# A nanobody against holo-[acyl-carrier-protein] synthase

The target is holo-[acyl-carrier-protein] synthase from Bacillales, the enzyme that attaches phosphopantetheine to acyl carrier protein. The site spans helices, strands and loops, with acidic side chains beside a hydrophobic patch.

Target sequence: MIVGIGIDLVEMQRIKEMIEKQPKFLDRILTENEMTVFHSLSKKRQVEFLAGRFAAKEACSKAFGTGIGKEISFQDIEILNDEKGKPILKVDFPYIAHISITHTEHYAAAQVVFEEIR

Starting nanobody: QVQLVESGGGMVQPGGSLRLSCAASGFTFRHFSMSWVRRAPGKGPEWVSTIYTVLNAKSYADSVKGRFTISRDNAKNTLYLQMNSLKPEDTALYYCTAEPAPARYPNGIETVYWGQGTQVTVSS

The two are predicted to dock like this:
């Protein structure tokens, strides 16, 4: 049974500007493992990666019915790709997480679905 | 260096209550998913309850739902299990376990820490 759904849309230009003007932004959004992946990417792909992860973490918090804040932070959520390149969402919560991330030239979008473990 | 020390077990009559505690040290408590696991005489381990690191999320085995309440105090590094309406089948050695939340530690670290257990005996 599905217990939560969230979606988020993020402007790529906003993320590019935050990287340039707010370097602390990276440390707040990305986990240590995600930061390792981020630094392995070209500058163009870094913007895409951060935008996608930001959208995914916002979508995750919406699927819980909250926003990012005291109850859940960006550091509580980790998205890394499996060997096939599929994003896998990890959060310490008793549900199965499904996630998809996409982007265009101007936007990144992510959708998160939680279902009961049965 | 990691230590989990359970306490609060004892003998109680059916219908009674007990509160178990697990004092934790040697790790960042709030970043660990905490569980109670019990082992009844002649049986293998049975998961009882887990309290997760986000959103005060909790899960319970069907056999204890509505009777047991898991909680944690991150300021005191202590896990609790309030057990009400105890039955003879709840008789077991109760263990506290700790496992890092996935987002807080790198993949490939397989660590589940166990305490030594506290005995709960429910009999007339």
């Amino acid at each position: 049974m599905i217990v939560g759904i969230g979606i988020d849309l993020v402007e790529m230009q906003r993320i590019k500007e935050m990287i340039e003007k707010q370097p602390k932004f990276l440390d707040r959004i990305l986990t240590e493992n995600e930061m390792t992946v981020f630094h392995s990417l070209s500058k163009k792909r870094q913007v895409e990666f951060l935008a996608g992860r930001f959208a995914a973490k916002e979508a995750c918090s919406k699927a819980f019915g909250t926003g990012i804040g005291k109850e859940i932070s960006f550091q509580d959520i980790e998205i890394l790709n499996d060997e096939k390149g599929k994003p896998i969402l990890k959060v310490d919560f008793p549900y199965i997480a499904h996630i998809s991330i996409t982007h265009t030239e101007h936007y990144a979008a992510a959708q998160v679905v939680f279902e009961e473990i049965r | 260096q990691v230590q989990l020390v359970e306490s609060g077990g004892g003998m109680v009559q059916p219908g009674g209550s007990l509160r178990l505690s697990c004092a934790a040290s040697g790790f960042t408590f709030r970043h660990f998913s905490m569980s109670w696991v019990r082992r009844a005489p002649g049986k293998g381990p049975e998961w009882v309850s887990t309290i997760y690191t986000v959103l005060n999320a909790k899960s319970y085995a069907d056999s204890v739902k509505g009777r047991f309440t898991i909680s944690r105090d991150n300021a005191k590094n202590t896990l609790y299990l309030q057990m009400n309406s105890l039955k003879p089948e709840d008789t077991a050695l109760y263990y506290c376990t700790a496992e890092p939340a996935p987002a807080r530690y790198p993949n490939g670290i397989e660590t589940v820490y166990w305490g030594q257990g506290t005995q709960v005996t429910v009999s007339s």

Every structure and effect on binding here is a computed prediction, not a measurement. Each round makes a substitution in the working design, the best nanobody so far, and only improvements are carried forward.

## CDR2 and its neighbouring loops

Binder T53 hydrogen-bonds to target D92 through both backbone and side chain. Does T53->R gain or lose affinity? It loses predicted affinity, and no reliable pose emerges. Arginine could pair with aspartate, but the short hydroxyl group probably fits better.

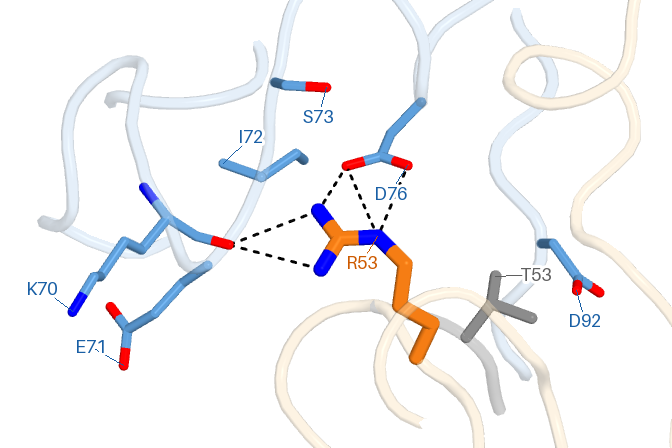
T53->R is shown with the old side chain in gray, the new one in orange and target residues, including E71, D76 and D92, in blue. The close-ups each come from a single predicted structure, whose polar contacts are dashed; the text follows the consensus of the predictions, so the two can differ.

Binder R104 lies against target Q75 and forms a salt bridge with D76. After R104->H, does the nanobody attach better? No, it is predicted to attach far less well. Its placement is uncertain, but shorter, mostly neutral histidine probably cannot replace the charge pair.

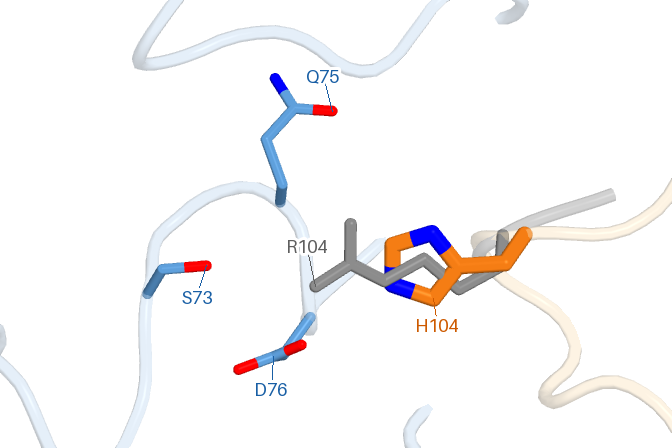
R104->H is shown with target S73, Q75 and D76.

Binder L55 rests on target F64 and E71. Is binding worse or better with L55->V? Worse, by prediction. There is no dependable pose to inspect, though valine may lack leucine's reach.

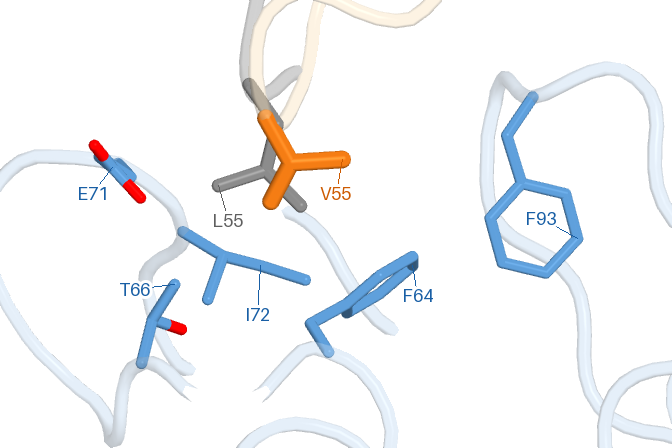
L55->V appears near target F64, E71, I72 and F93.

Binder S33, in CDR1, only grazes target D92. Does the S33->A variant hold on more tightly? Seemingly not; its modelled grip loosens. The variant cannot be placed reliably, and so faint an original contact explains little.

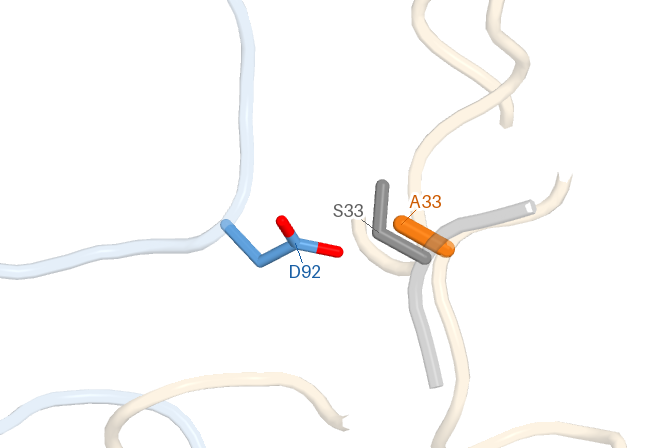
S33->A is shown with target D92.

Binder V54 sits against target D76 and V91. Could V54->I weaken the interaction? Unlikely; it is expected to strengthen it, and I54 enters the working design. Isoleucine meets target F64, I72, D92 and F93 and forms a backbone-to-backbone hydrogen bond with D92. Its extra carbon plausibly fills the hydrophobic patch better. Binder S33 also gains a hydrogen bond to target D92 and binder P102 reaches target V91, while binder Y52 and L55 leave target F93 and E71, respectively.

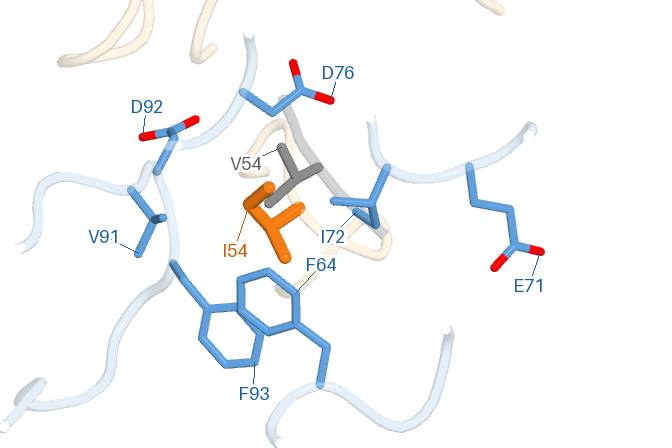
V54->I appears among target F64, I72, D76, V91, D92 and F93.

## Around the target's aspartates

Does R104->T, replacing the arginine that meets target Q75 and D76, gain or lose affinity? It loses a great deal of predicted affinity. Threonine merely brushes Q75, and both the salt bridge and binder S33's bond to target D92 disappear. It seems too short for D76 and offers no opposing charge.

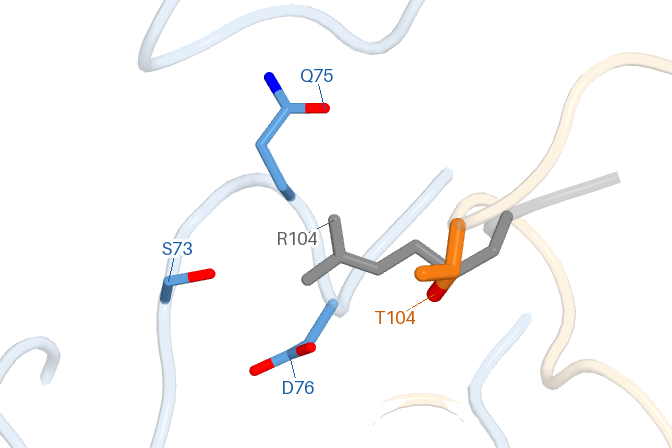
R104->T is shown with target S73, Q75 and D76.

Binder S33 now hydrogen-bonds to target D92. Compared with this working design, does S33->A gain or lose affinity? Computed affinity falls. Alanine only skims D92, and although binder I54 and L55 pick up contacts, these apparently do not make up for the missing hydroxyl.

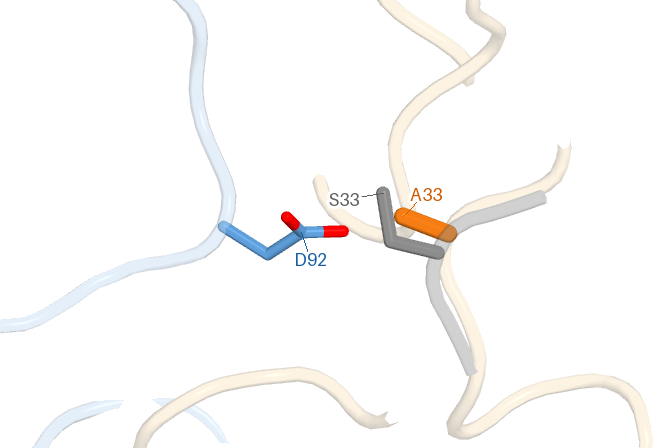
S33->A appears beside target D92.

With I54 in place, does R104->H, at the contact with target Q75 and D76, help the binder attach? No, predicted attachment is much poorer. Histidine touches and hydrogen-bonds to D76, but the salt bridge is gone, as is binder S33's bond to target D92. A neutral hydrogen bond appears to be a poor substitute for charge pairing.

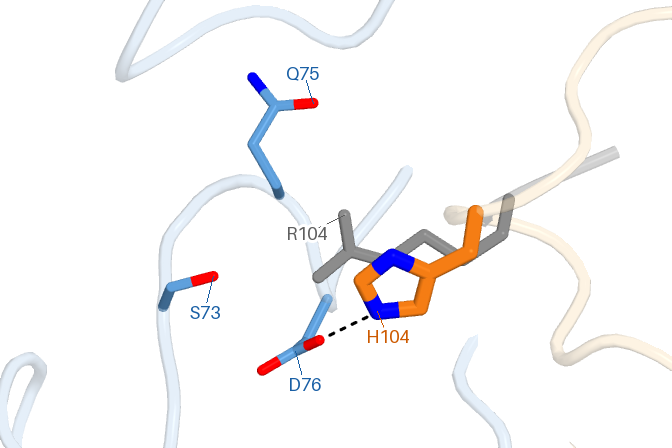
R104->H appears beside target S73, Q75 and D76.

Binder Y52, in CDR2, lies against target D92 and P94. Is binding worse or better with Y52->T? Far worse in the prediction, with no trustworthy pose. Aromatic rings often stack well on proline, so losing the ring may be part of the cost.

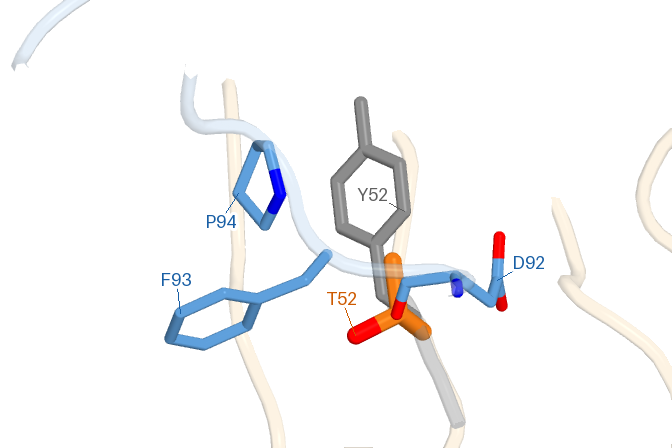
Y52->T is laid onto the earlier design's pose, with target D92, F93 and P94.

Binder A101, in CDR3, nestles against target D92. Does the A101->R variant hold on more tightly? Seemingly not; its computed grip loosens sharply. The binding arrangement is unresolved, but arginine may be too bulky for this spot.

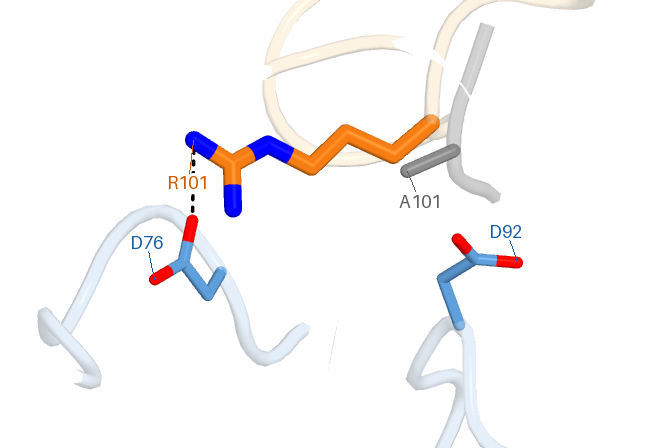
A101->R is shown with target D76 and D92.

## Along CDR3

Binder P106 makes only glancing contact with target E32. Could P106->K weaken the interaction? Unlikely; a stronger one is predicted, and K106 is kept. Lysine's contact with E32 is just as slight, so contacts do not explain the gain. Longer-range attraction to the glutamate or a freer backbone could contribute.

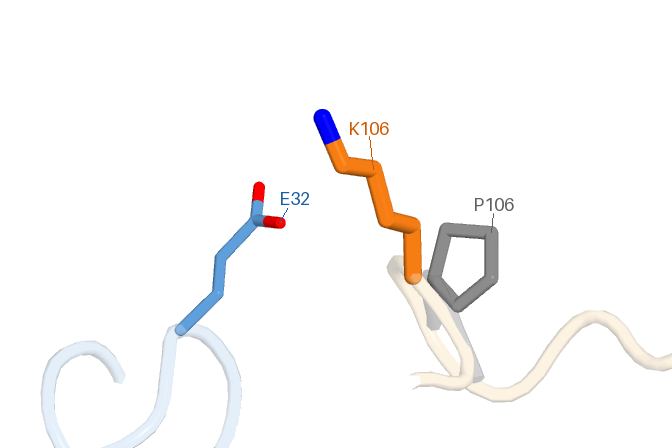
P106->K is shown with target E32.

Binder Y105 hydrogen-bonds through its backbone to target N33. Does Y105->R gain or lose affinity? It gains predicted affinity, and R105 joins the working design. The backbone bond persists, and binder P102 picks up contact with target K90. Arginine makes no new contact itself, but its charge may suit this acidic site.

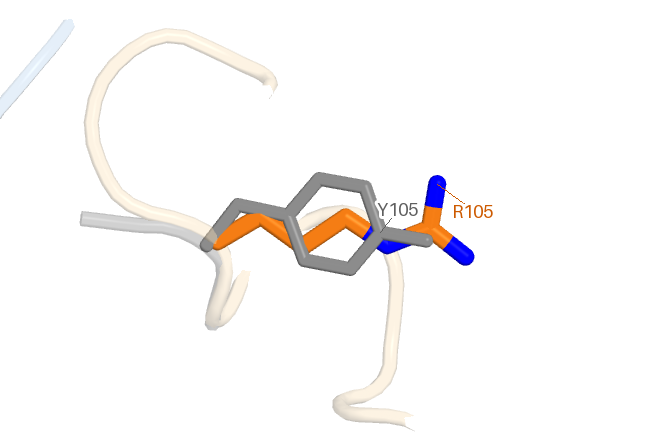
Y105->R is shown with no target residue close enough to draw.

Does R104->K, at the position touching target Q75 and paired with D76, gain or lose affinity against the working design? It loses modelled affinity, although lysine keeps the salt bridge and hydrogen-bonds to Q75's backbone. Charge seems to be only part of the requirement, with arginine's broad, flat tip perhaps fitting better against Q75.

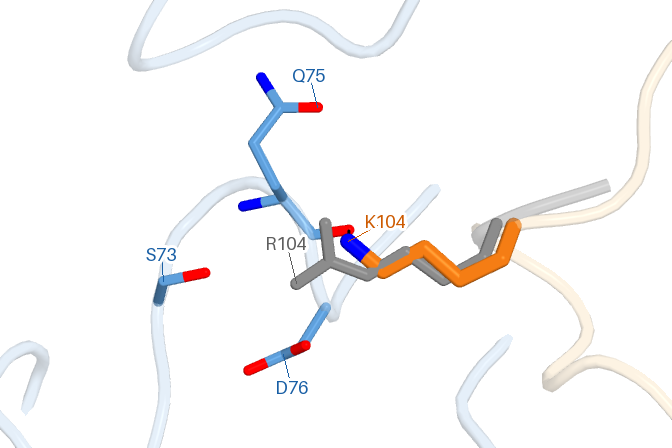
R104->K is shown with target S73, Q75 and D76.

Binder A101 still rests on target D92. With K106 and R105 present, does A101->R improve attachment? No, it is predicted to be far weaker. Arginine forms a salt bridge with D92, but neighbouring binder P102 loses target K90, V91 and D92. The bulk likely displaces the loop, costing more than the bridge and added CDR2 contacts return.

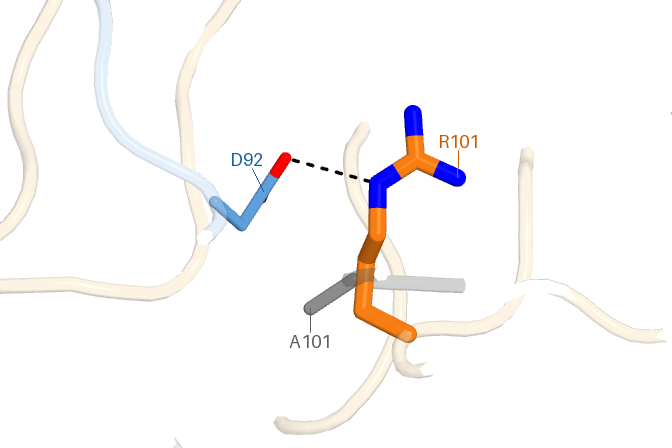
A101->R appears beside target D92.

## Across the CDR2 and CDR3 face

Is binding worse or better with Y52->A, which removes the ring beside target D92 and P94? Worse, as modelled. Alanine keeps D92 but misses P94, supporting a role for the ring. The contacts do not explain why threonine cost more in an earlier working design.

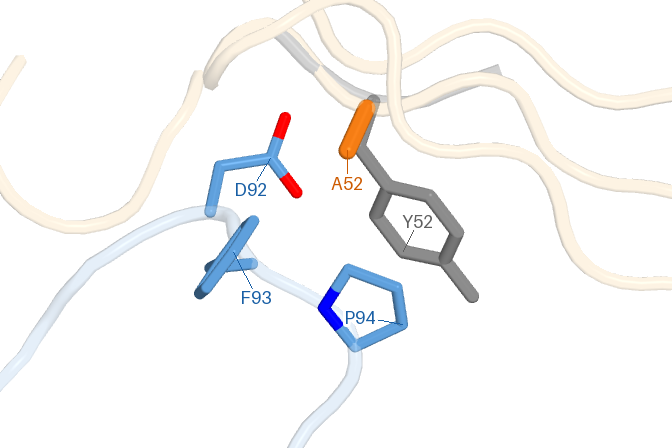
Y52->A is shown with target D92, F93 and P94.

Does the binder hold on more tightly with R104->Y, which replaces the partner of target Q75 and D76? Seemingly not; its predicted grip is much looser. Tyrosine touches both residues and hydrogen-bonds to D76, but offers no salt bridge. Binder A103 also loses target I77, and binder R105 its bond to target N33, suggesting that the ring disturbs the loop.

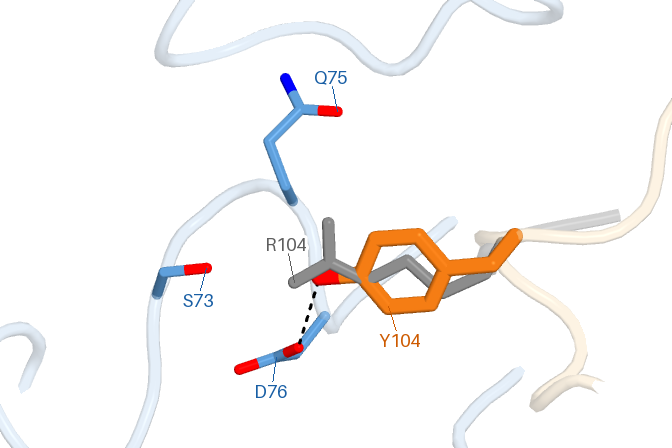
R104->Y is shown with target S73, Q75 and D76.

Binder R105 bonds to target N33 through its backbone. Could R105->S weaken the interaction? Yes, that is the prediction. Serine scarcely reaches N33 and the hydrogen bond is lost, so this side chain may matter through loop shape as well as charge.

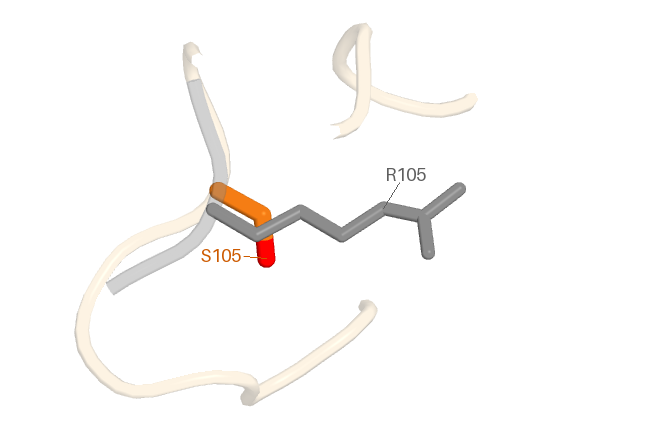
R105->S appears with no target residue near enough to draw.

Binder I54 contacts target F64, I72, D92 and F93. Does the reversal I54->V gain or lose affinity? It loses computed affinity. Valine touches target I72, D76, V91 and F93, but gives up F64 and the backbone bond to D92, while binder S33 also loses its D92 bond. This suggests that isoleucine's fit helps align the nearby hydrogen bonds.

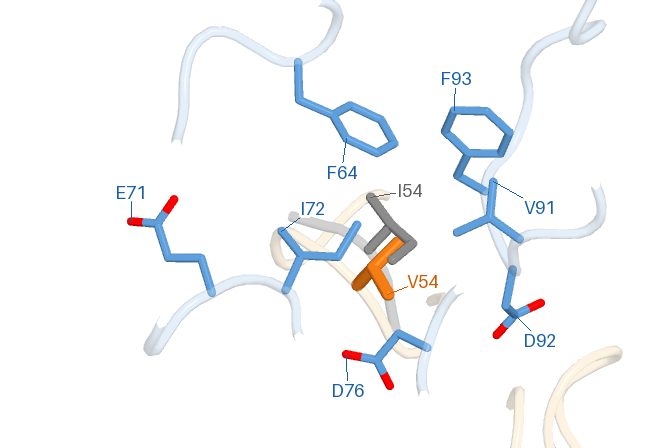
I54->V appears among target F64, I72, D76, V91, D92 and F93.

## The whole interface

The best design carries V54->I, Y105->R and P106->K. It is predicted to bind far better than the start, and its interface is modelled with confidence.

Final sequence: QVQLVESGGGMVQPGGSLRLSCAASGFTFRHFSMSWVRRAPGKGPEWVSTIYTILNAKSYADSVKGRFTISRDNAKNTLYLQMNSLKPEDTALYYCTAEPAPARRKNGIETVYWGQGTQVTVSS

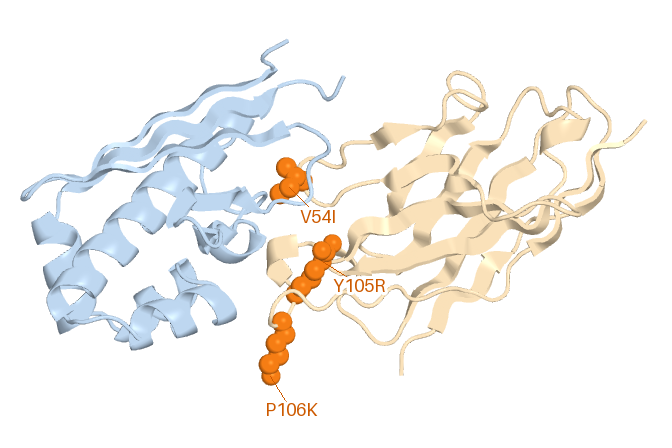
The final complex is shown with the target in pale blue, the binder in pale orange and side chains that differ from the start as orange spheres.

What does this target want from a binder? The predictions favor surrounding target D92 with small side chains: hydroxyls at binder positions 33 and 53, and alanine at 101, which leaves binder P102 in contact. Along the target's hydrophobic F64, I72, F93 and P94, they favor the binder's aromatic Y52 and aliphatic I54 and L55. Target D76 is best served by arginine at binder position 104, and positive side chains at 105 and 106 are preferred for less certain reasons.

The predictions argue against shrinking the hydrophobic side chains, against neutral residues at binder position 104, and against putting arginine at 53 or 101 simply because an aspartate is nearby.